# Fitting a nanobody to a sigma-70 region 2 domain

The surface this nanobody covers is mostly helical, with connecting loops, and it mixes charged side chains with nonpolar patches. It belongs to an RNA polymerase sigma-70 region 2 domain-containing protein from Actinomycetes. Every structure here is computed, and each rise or fall in binding is a prediction that no measurement has confirmed.

Target sequence: MRGKDPGRLSARSNPTLKDRPMLMALAFRMVGSTHDAEDVVQETYARWYAMSPSARAGIKSATAWLVRVAGRICLDHLGSARVRREKYTGEWLP

Starting nanobody: QVQLVESGGGLVQAGGTLKLSCAASGSIYNILAMAWYRQAPGKQRELVASINILDDTNYADSVKGRFTISKDNAENTLYLRMNSLKPEDTAVYYCKAEKYRRGGSYDYWGQGTQVTVSS

Structure prediction before any mutation:
């Protein structure tokens, strides 16, 4: 039986290193730091591999999913940084 | 700490329609996928339909063309519209959320709602 789970060996179910450079470029443009971009990409793949097999099998495009999640993590990162900066930047206020 | 509450189950004649709702509350960010499962007496719980963050849907073969999964992000509610119901659709229907946290995923389940289809 050579027919394994079709999703385990396909680009849709098992994203390849081909997507990583594009995700790094996207993340860097959004977060402005190589270090933070690497963290975004690592977290994106961590979420992909944390999914159950059934949830992963339902994804029509692994690349589209990775882009959506990386963008979401970038936005969350920017939101957290903005909140932190506002709390610590202290304005010359009364 | 996702809480899921199903509603909309009941008794219906074969050929009828029901719409199930699953209201999600609590820490609902980072949900990767939501799904409906069902369990008939003496059988294993089985996937009925799923939906992900891109609105990709997947259906068990036994319900394709009859059931429709959807979600309302503004109301944090998952739906299952069930048309052309058959006696073999009789089961407890469960809502599931798969949430990502701390490098892993966690499943959260509702208490279930009974659907009974009489012939």
């Amino acid at each position: 039986m050579r027919g394994k789970d079709p999703g385990r060996l396909s680009a849709r179910s098992n994203p390849t290193l081909k997507d990583r450079p594009m995700l790094m470029a996207l993340a860097f443009r959004m977060v402005g730091s190589t270090h933070d971009a690497e963290d975004v990409v690592q977290e994106t793949y961590a979420r992909w591999y944390a999914m159950s097999p059934s949830a992963r099998a339902g994804i029509k495009s692994a690349t589209a999913w990775l882009v959506r999640v990386a963008g979401r993590i970038c936005l969350d990162h920017l939101g957290s940084a903005r909140v932190r900066r506002e709390k610590y930047t202290g304005e010359w206020l009364p | 700490q996702v809480q899921l509450v199903e509603s909309g189950g009941g008794l219906v004649q074969a050929g009828g329609t029901l719409k199930l709702s699953c209201a999600a509350s609590g820490s609902i960010y980072n949900i990767l996928a939501m799904a409906w499962y069902r369990q008939a007496p003496g059988k294993q719980r089985e996937l009925v339909a799923s939906i992900n963050i891109l609105d990709d849907t997947n259906y068990a073969d036994s319900v394709k063309g009859r059931f429709t999964i959807s979600k309302d992000n503004a109301e944090n509610t998952l739906y299952l519209r069930m048309n052309s119901l058959k006696p073999e659709d009789t089961a407890v229907y469960y809502c599931k959320a798969e949430k990502y946290r701390r490098g892993g995923s966690y499943d959260y389940w509702g208490q279930g709602t009974q659907v009974t289809v009489s012939s």

Residues are numbered sequentially along each chain, not by an antibody scheme. Replacements are always in the binder, whose recognition loops are CDR1, CDR2 and CDR3. Each mutant is built on the running best and compared with it, beginning with the starting nanobody.

## CDR1 and CDR3 around target R47

Binder Y100, in CDR3, hydrogen-bonds to target E43 and rests against E43, R47 and A50. Should Y100M be prioritized when choosing binders to make?

Prediction: No, expected binding falls sharply, and no reliable pose emerges. Methionine lacks both the hydroxyl and the flat ring, which probably suits this stretch of helix.

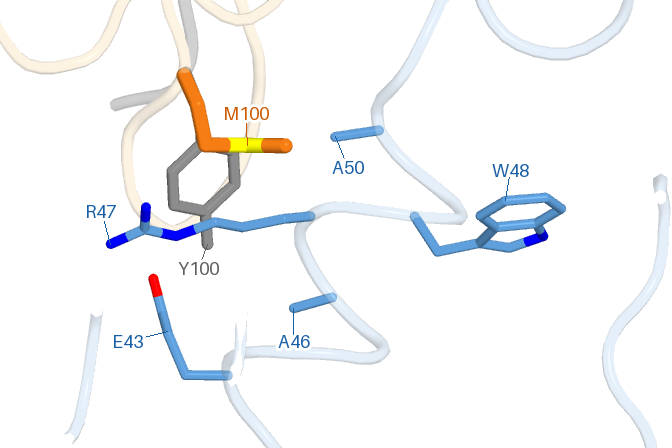
Y100M beside target E43, R47 and A50, with the old side chain gray, the new one orange and target residues blue. Here and below, any dashes link polar atoms that lie close in one sampled model; some don't hold up in repeat predictions, and the text doesn't count them.

Binder N30, in CDR1, hydrogen-bonds to target R47. In CDR3, K99 has no steady contact, while S105 touches target A50 and bonds to its backbone. Following N30D, K99T and S105L, how does binding compare with the running best?

Prediction: It is far worse, with no dependable placement. An aspartate near arginine looks attractive, but its effect cannot be separated from the other replacements.

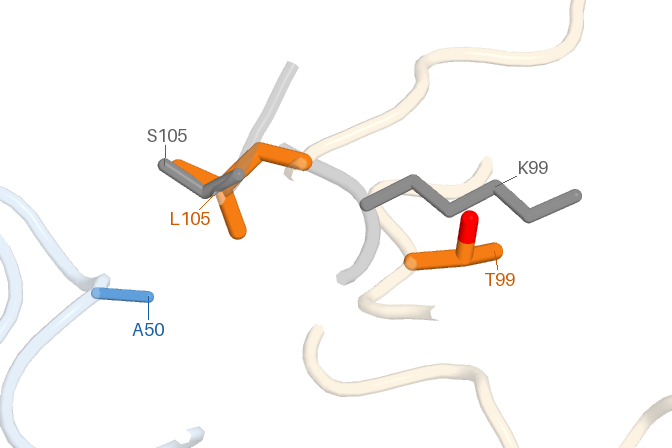
S105L and K99T, with target A50.

Is N30G alone, at the asparagine that bonds to target R47, going to bind worse?

Prediction: Yes, much worse, and the pose is uncertain. Glycine offers the target no side chain and may also loosen CDR1.

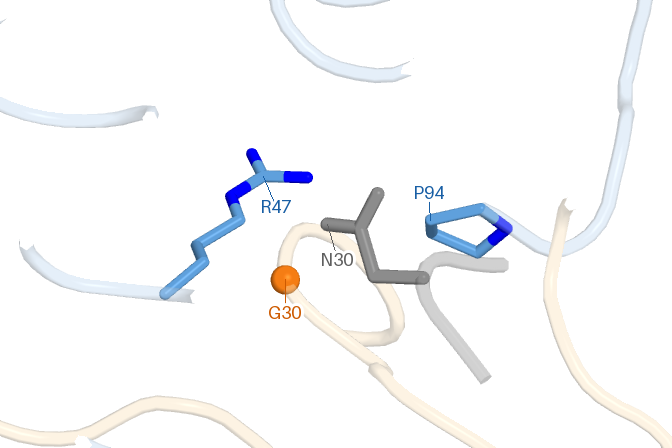
N30G near target R47 and P94.

## The W65 helix and the neighbouring loop

Binder I53, in CDR2, lies against target W65, and its backbone hydrogen-bonds to R68. Does binding go down after I53R?

Prediction: Yes, steeply, leaving no trustworthy pose. A positive charge probably sits poorly on a nonpolar patch bordered by target R68 and R72.

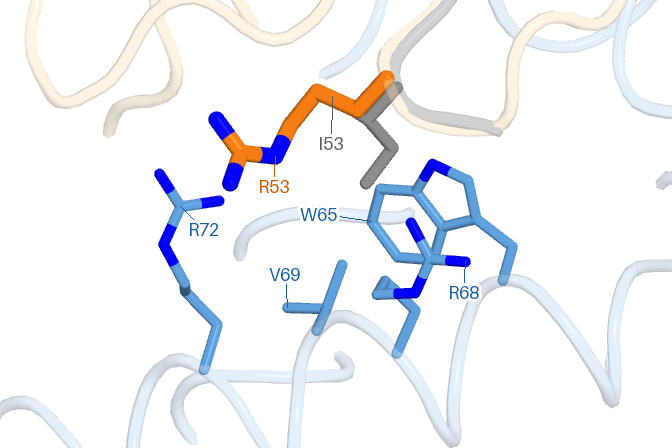
I53R with target W65, R68, V69 and R72.

Binder A33, in CDR1, only grazes target A55. Does A33K bring about stronger binding?

Prediction: No, modelled binding weakens greatly and the complex is poorly defined. A long, charged lysine may not fit where a methyl group sat.

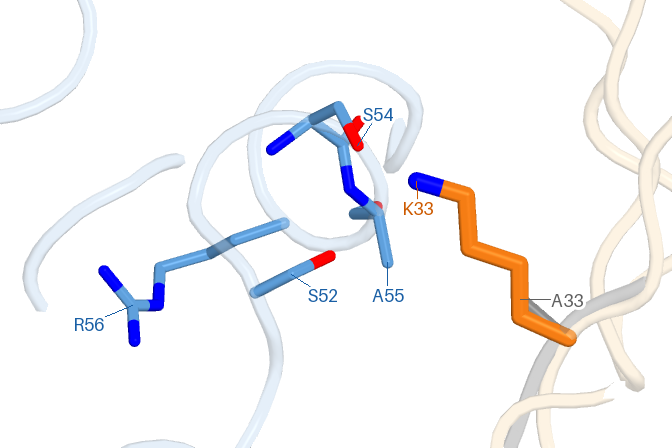
A33K near target S52, S54 and A55.

Binder D56, in CDR2, touches target K60 and hydrogen-bonds to its backbone. In CDR3, E98 lies against target S52, bonding to its side chain and backbone, and G104 brushes A50. Does a mutant with D56N, E98D and G104A deserve priority?

Prediction: No, computed binding falls a long way, with no convincing pose. Together these modest replacements remove a charge, shorten a side chain and restrict a glycine, and any of them could be responsible.

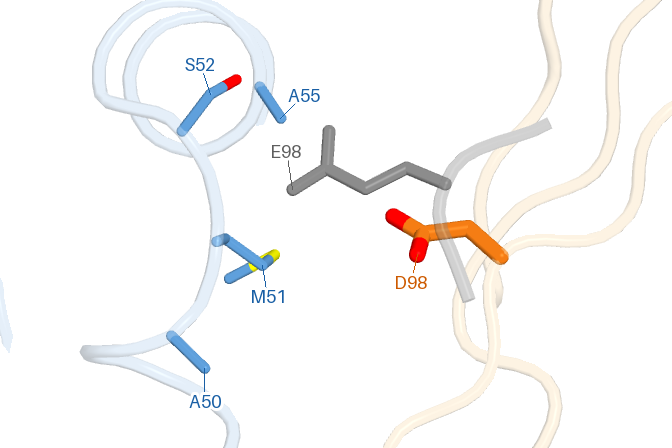
E98D with target A50, M51, S52 and A55.

Binder L54, in CDR2, nestles against target A64, W65 and R68. Following L54W, how does the binder compare?

Prediction: It binds far worse and finds no settled position. The broad, rigid indole is probably too bulky here.

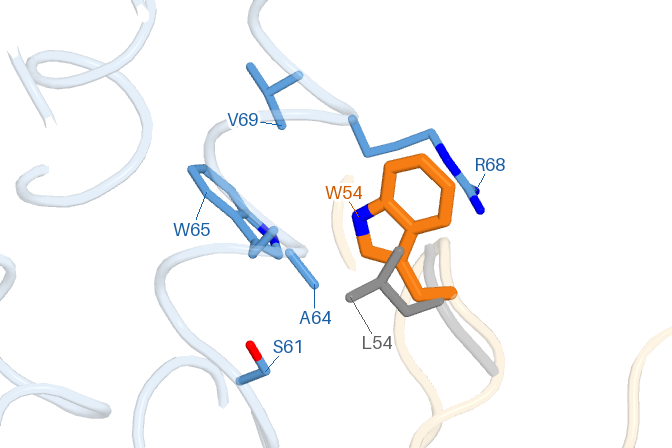
L54W among target A64, W65 and R68.

Another mutant replaces that same leucine, against target A64, W65 and R68, along with Y29, a CDR1 residue without a steady contact. Is Y29S with L54M going to bind worse?

Prediction: No, better, and both replacements enter the running best. M54 keeps the same partners, while S29 stays clear of the target. A flexible nonpolar chain may fit the helix more comfortably, but the contacts do not explain the gain or show which replacement provides it.

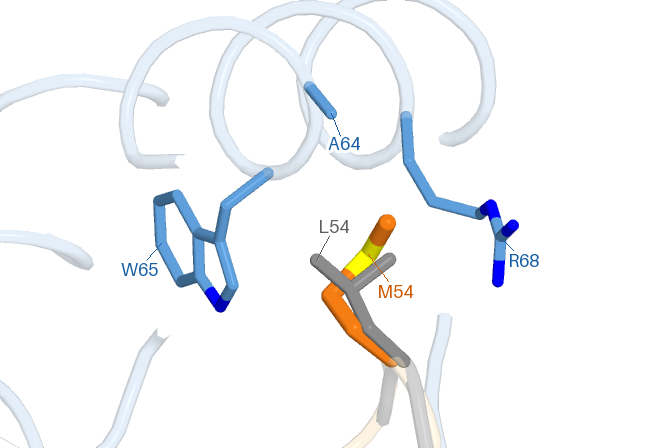
L54M against target A64, W65 and R68.

## The target surface from E43 to S52

Binder I28, in CDR1, skims target E91 and W92. Y100 bonds to E43 and lies along E43, R47 and A50, and G104 brushes A50. Does binding drop after I28P, Y100L and G104L?

Prediction: Yes, heavily, and the pose is unresolved. Losing the tyrosine is a plausible cause, though the other replacements could distort their loops.

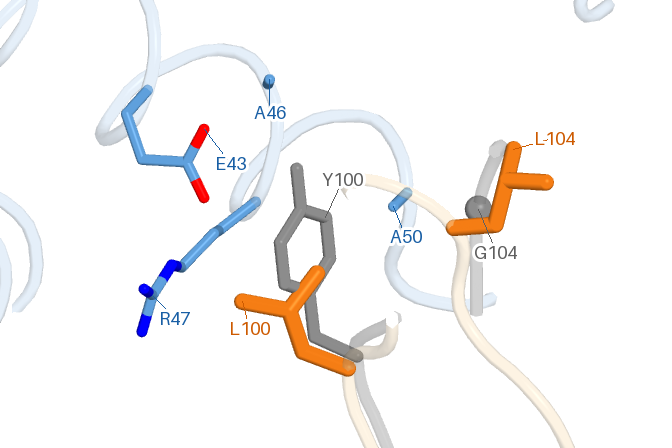
Y100L and G104L near target E43, R47 and A50.

Binder E98 hydrogen-bonds to the side chain and backbone of target S52. Does E98N strengthen binding?

Prediction: No, expected binding weakens. The pose shifts and N98 has no lasting contact, suggesting that this site needs glutamate's reach, and perhaps its charge.

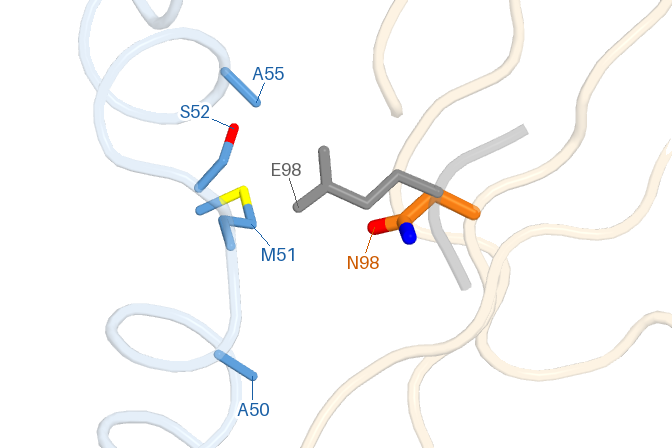
E98N near target M51, S52 and A55.

Binder L32, in CDR1, touches target M51. I53 meets W65 and L93 and bonds through its backbone to R68, while E98 holds S52. Should L32M, I53H and E98D together be prioritized?

Prediction: No, binding is expected to fall sharply, and no credible pose results. A more polar residue at 53 and a shorter acid at 98 are both suspects, but neither is isolated.

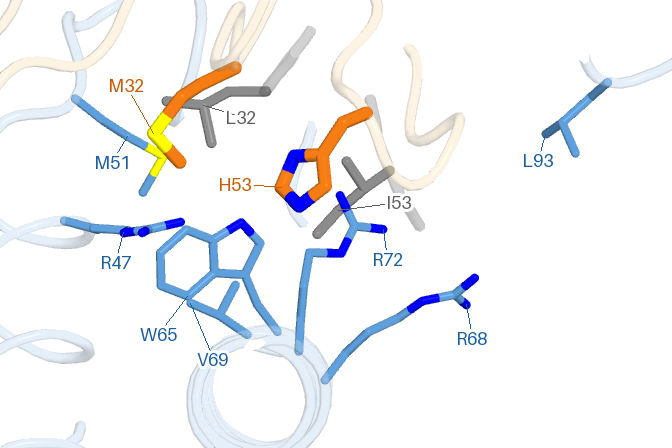
I53H and L32M with target M51, W65, R68 and L93.

Binder Y100 still bonds to target E43 and covers E43, R47 and A50. Following Y100P, how does binding compare?

Prediction: It is far worse. P100 keeps only R47, despite new contacts from binder A33 to target A55 and binder D56 to target G58. Proline probably covers too little of the helix and may bend CDR3.

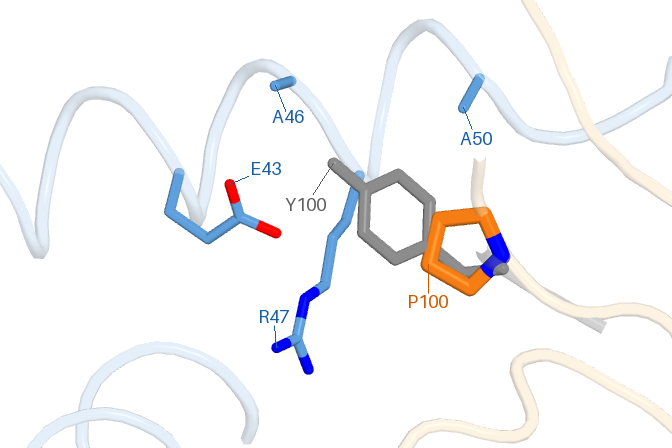
Y100P beside target E43, R47 and A50.

Binder N30 makes its hydrogen bond to target R47. Will the N30W mutant bind worse?

Prediction: No, better, so N30W joins the running best. W30 spreads across target R47, V69, R72, I73 and L93. The indole seems to fill a pocket of nonpolar groups and arginine stems that smaller residues leave open. This apparently outweighs losing both the asparagine's bond and binder Y100's contact with E43.

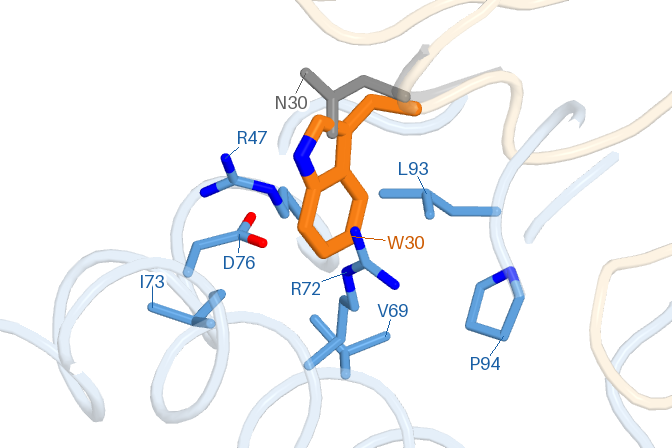
N30W among target R47, V69, R72, I73 and L93.

Binder Y100 now rests on target A46, R47 and A50 without a hydrogen bond. Does Y100L alone lower binding?

Prediction: Yes, greatly, and the binder has no reliable placement. Since the bond to E43 is already gone, the aromatic ring itself probably matters.

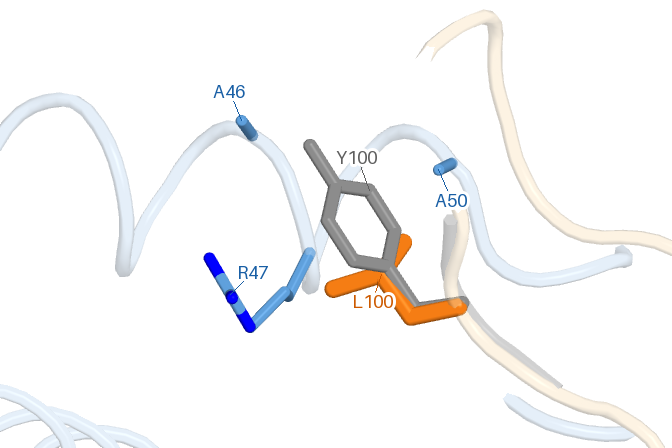
Y100L near target A46, R47 and A50.

## CDR2 and CDR3 across the site

Binder I53 touches target W65, L93 and P94 and bonds through its backbone to R68. N58, also in CDR2, bonds to the backbone of target G58, and S105 rests on A50. Do I53F, N58W and S105R bring about stronger binding?

Prediction: Yes, modelled binding is stronger, and all three are carried forward. In a shifted pose, F53 covers target W65, R68, V69 and L93, W58 lies on A57, and R105 touches S52 and bonds to the A50 backbone.

Binder W30 gains a hydrogen bond to target D76 but leaves L93, and framework Y37 and L47 reach target S54. Binder L32 loses M51, and E98 loses its bond to the S52 backbone. Fuller nonpolar packing may help, though no single replacement can take the credit.

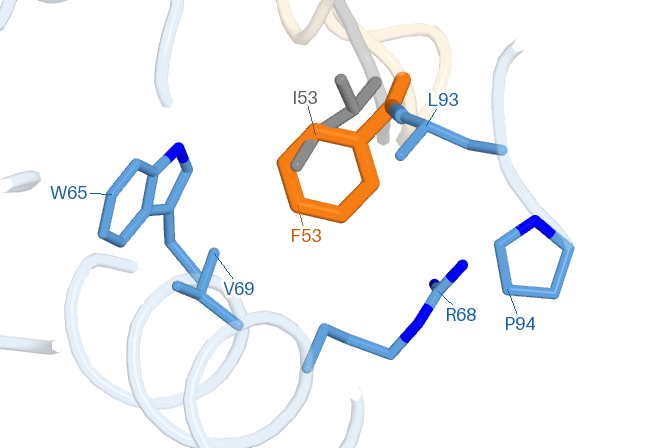
I53F against target W65, R68, V69 and L93.

Binder S29 grazes target E91 and W92, W58 lies on A57, and G103 in CDR3 has no steady partner. Should S29T, W58Y and G103N get priority?

Prediction: There is no particular reason, as computed binding is about unchanged, and the running best stays. Y58 keeps A57, while T29 and N103 make no lasting contact. Binder I28 and N76 leave target W92, and binder R102 loses a salt bridge to D39, so these contacts may be individually dispensable.

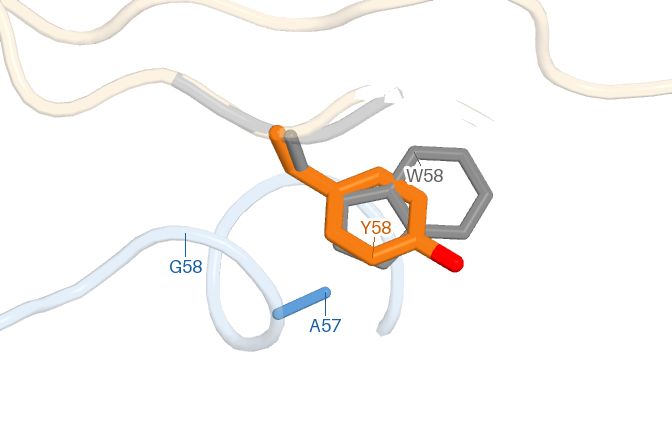
W58Y beside target A57 and G58.

Binder Y100 now covers target R47, A50 and M51, and G103 touches nothing consistently. Following Y100D and G103R, how does the binder compare?

Prediction: It binds worse. D100 forms a salt bridge with R47 but gives up A50 and M51, and R103 finds no partner. Binder E98 regains contacts with S52, while I28 leaves W92 and R102 loses its bridges to D39 and E43. A charge pair seems a poor substitute for the ring, although G103R may contribute.

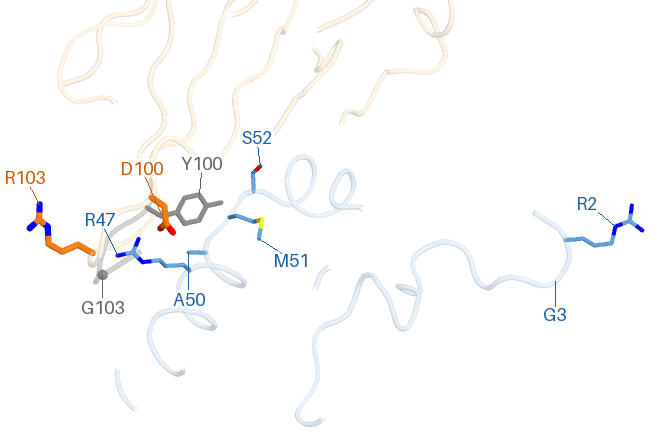
Y100D and G103R with target R47, A50 and M51.

Binder D56 touches target I59 and K60 and bonds to the K60 backbone. Is D56M going to bind worse?

Prediction: Yes, worse. M56 keeps both neighbours but loses the hydrogen bond, and binder I28 and N76 leave target W92. This loop probably favors a polar partner, and the nearby lysine may also suit an acid.

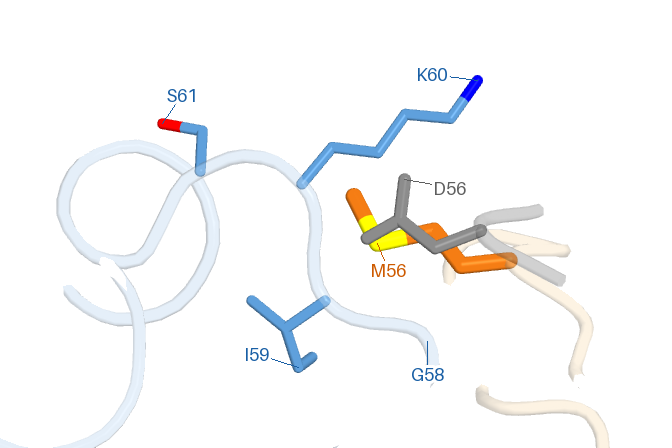
D56M beside target I59 and K60.

Binder F53 covers target W65, R68, V69 and L93, while R102, in CDR3, forms salt bridges with D39 and E43. Does binding go down after F53S and R102V?

Prediction: Yes, a long way. S53 only skims L93 and P94, and V102 has no steady contact. Nonpolar packing and charge pairing vanish together, so their shares of the loss are unknown.

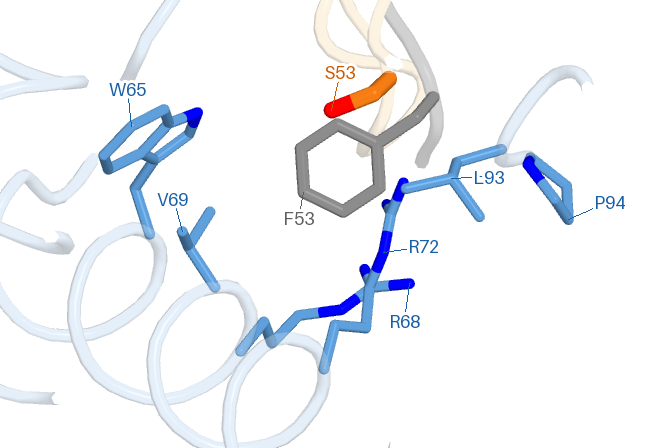
F53S near target W65, R68, V69 and L93.

## What this target wants

The overall best design carries Y29S, N30W, I53F, L54M, N58W and S105R. It is predicted to bind far better than the start, with a confidently modelled interface.

Final nanobody: QVQLVESGGGLVQAGGTLKLSCAASGSISWILAMAWYRQAPGKQRELVASINFMDDTWYADSVKGRFTISKDNAENTLYLRMNSLKPEDTAVYYCKAEKYRRGGRYDYWGQGTQVTVSS

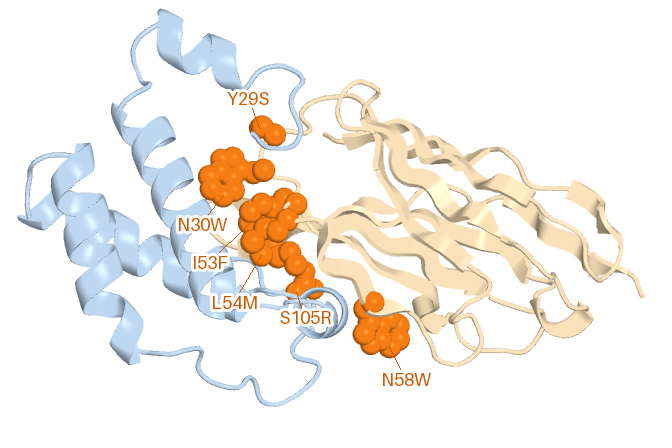
The final complex, with the target pale blue, the binder pale orange and side chains that differ from the start as orange spheres.

The predictions favor a nonpolar, largely aromatic core on the binder. Tryptophan at 30 fills the space among target R47, V69, R72 and I73 and bonds to D76. Tyrosine at 100 covers R47, A50 and M51. Phenylalanine at 53 and flexible methionine at 54 cover the W65 helix, and either tryptophan or tyrosine at 58 rests on A57, though these choices appear only in combined mutants.

Around that core, the predictions favor polar side chains of suitable reach: binder D56 for the target K60 backbone and E98 for S52. With less direct evidence, they also support R102 for D39 and E43, and R105 for the A50 backbone.

They argue against glycine at 30, lysine at 33, arginine or small polar residues at 53, tryptophan at 54, methionine at 56, a shorter side chain at 98, and giving up the aromatic ring at 100.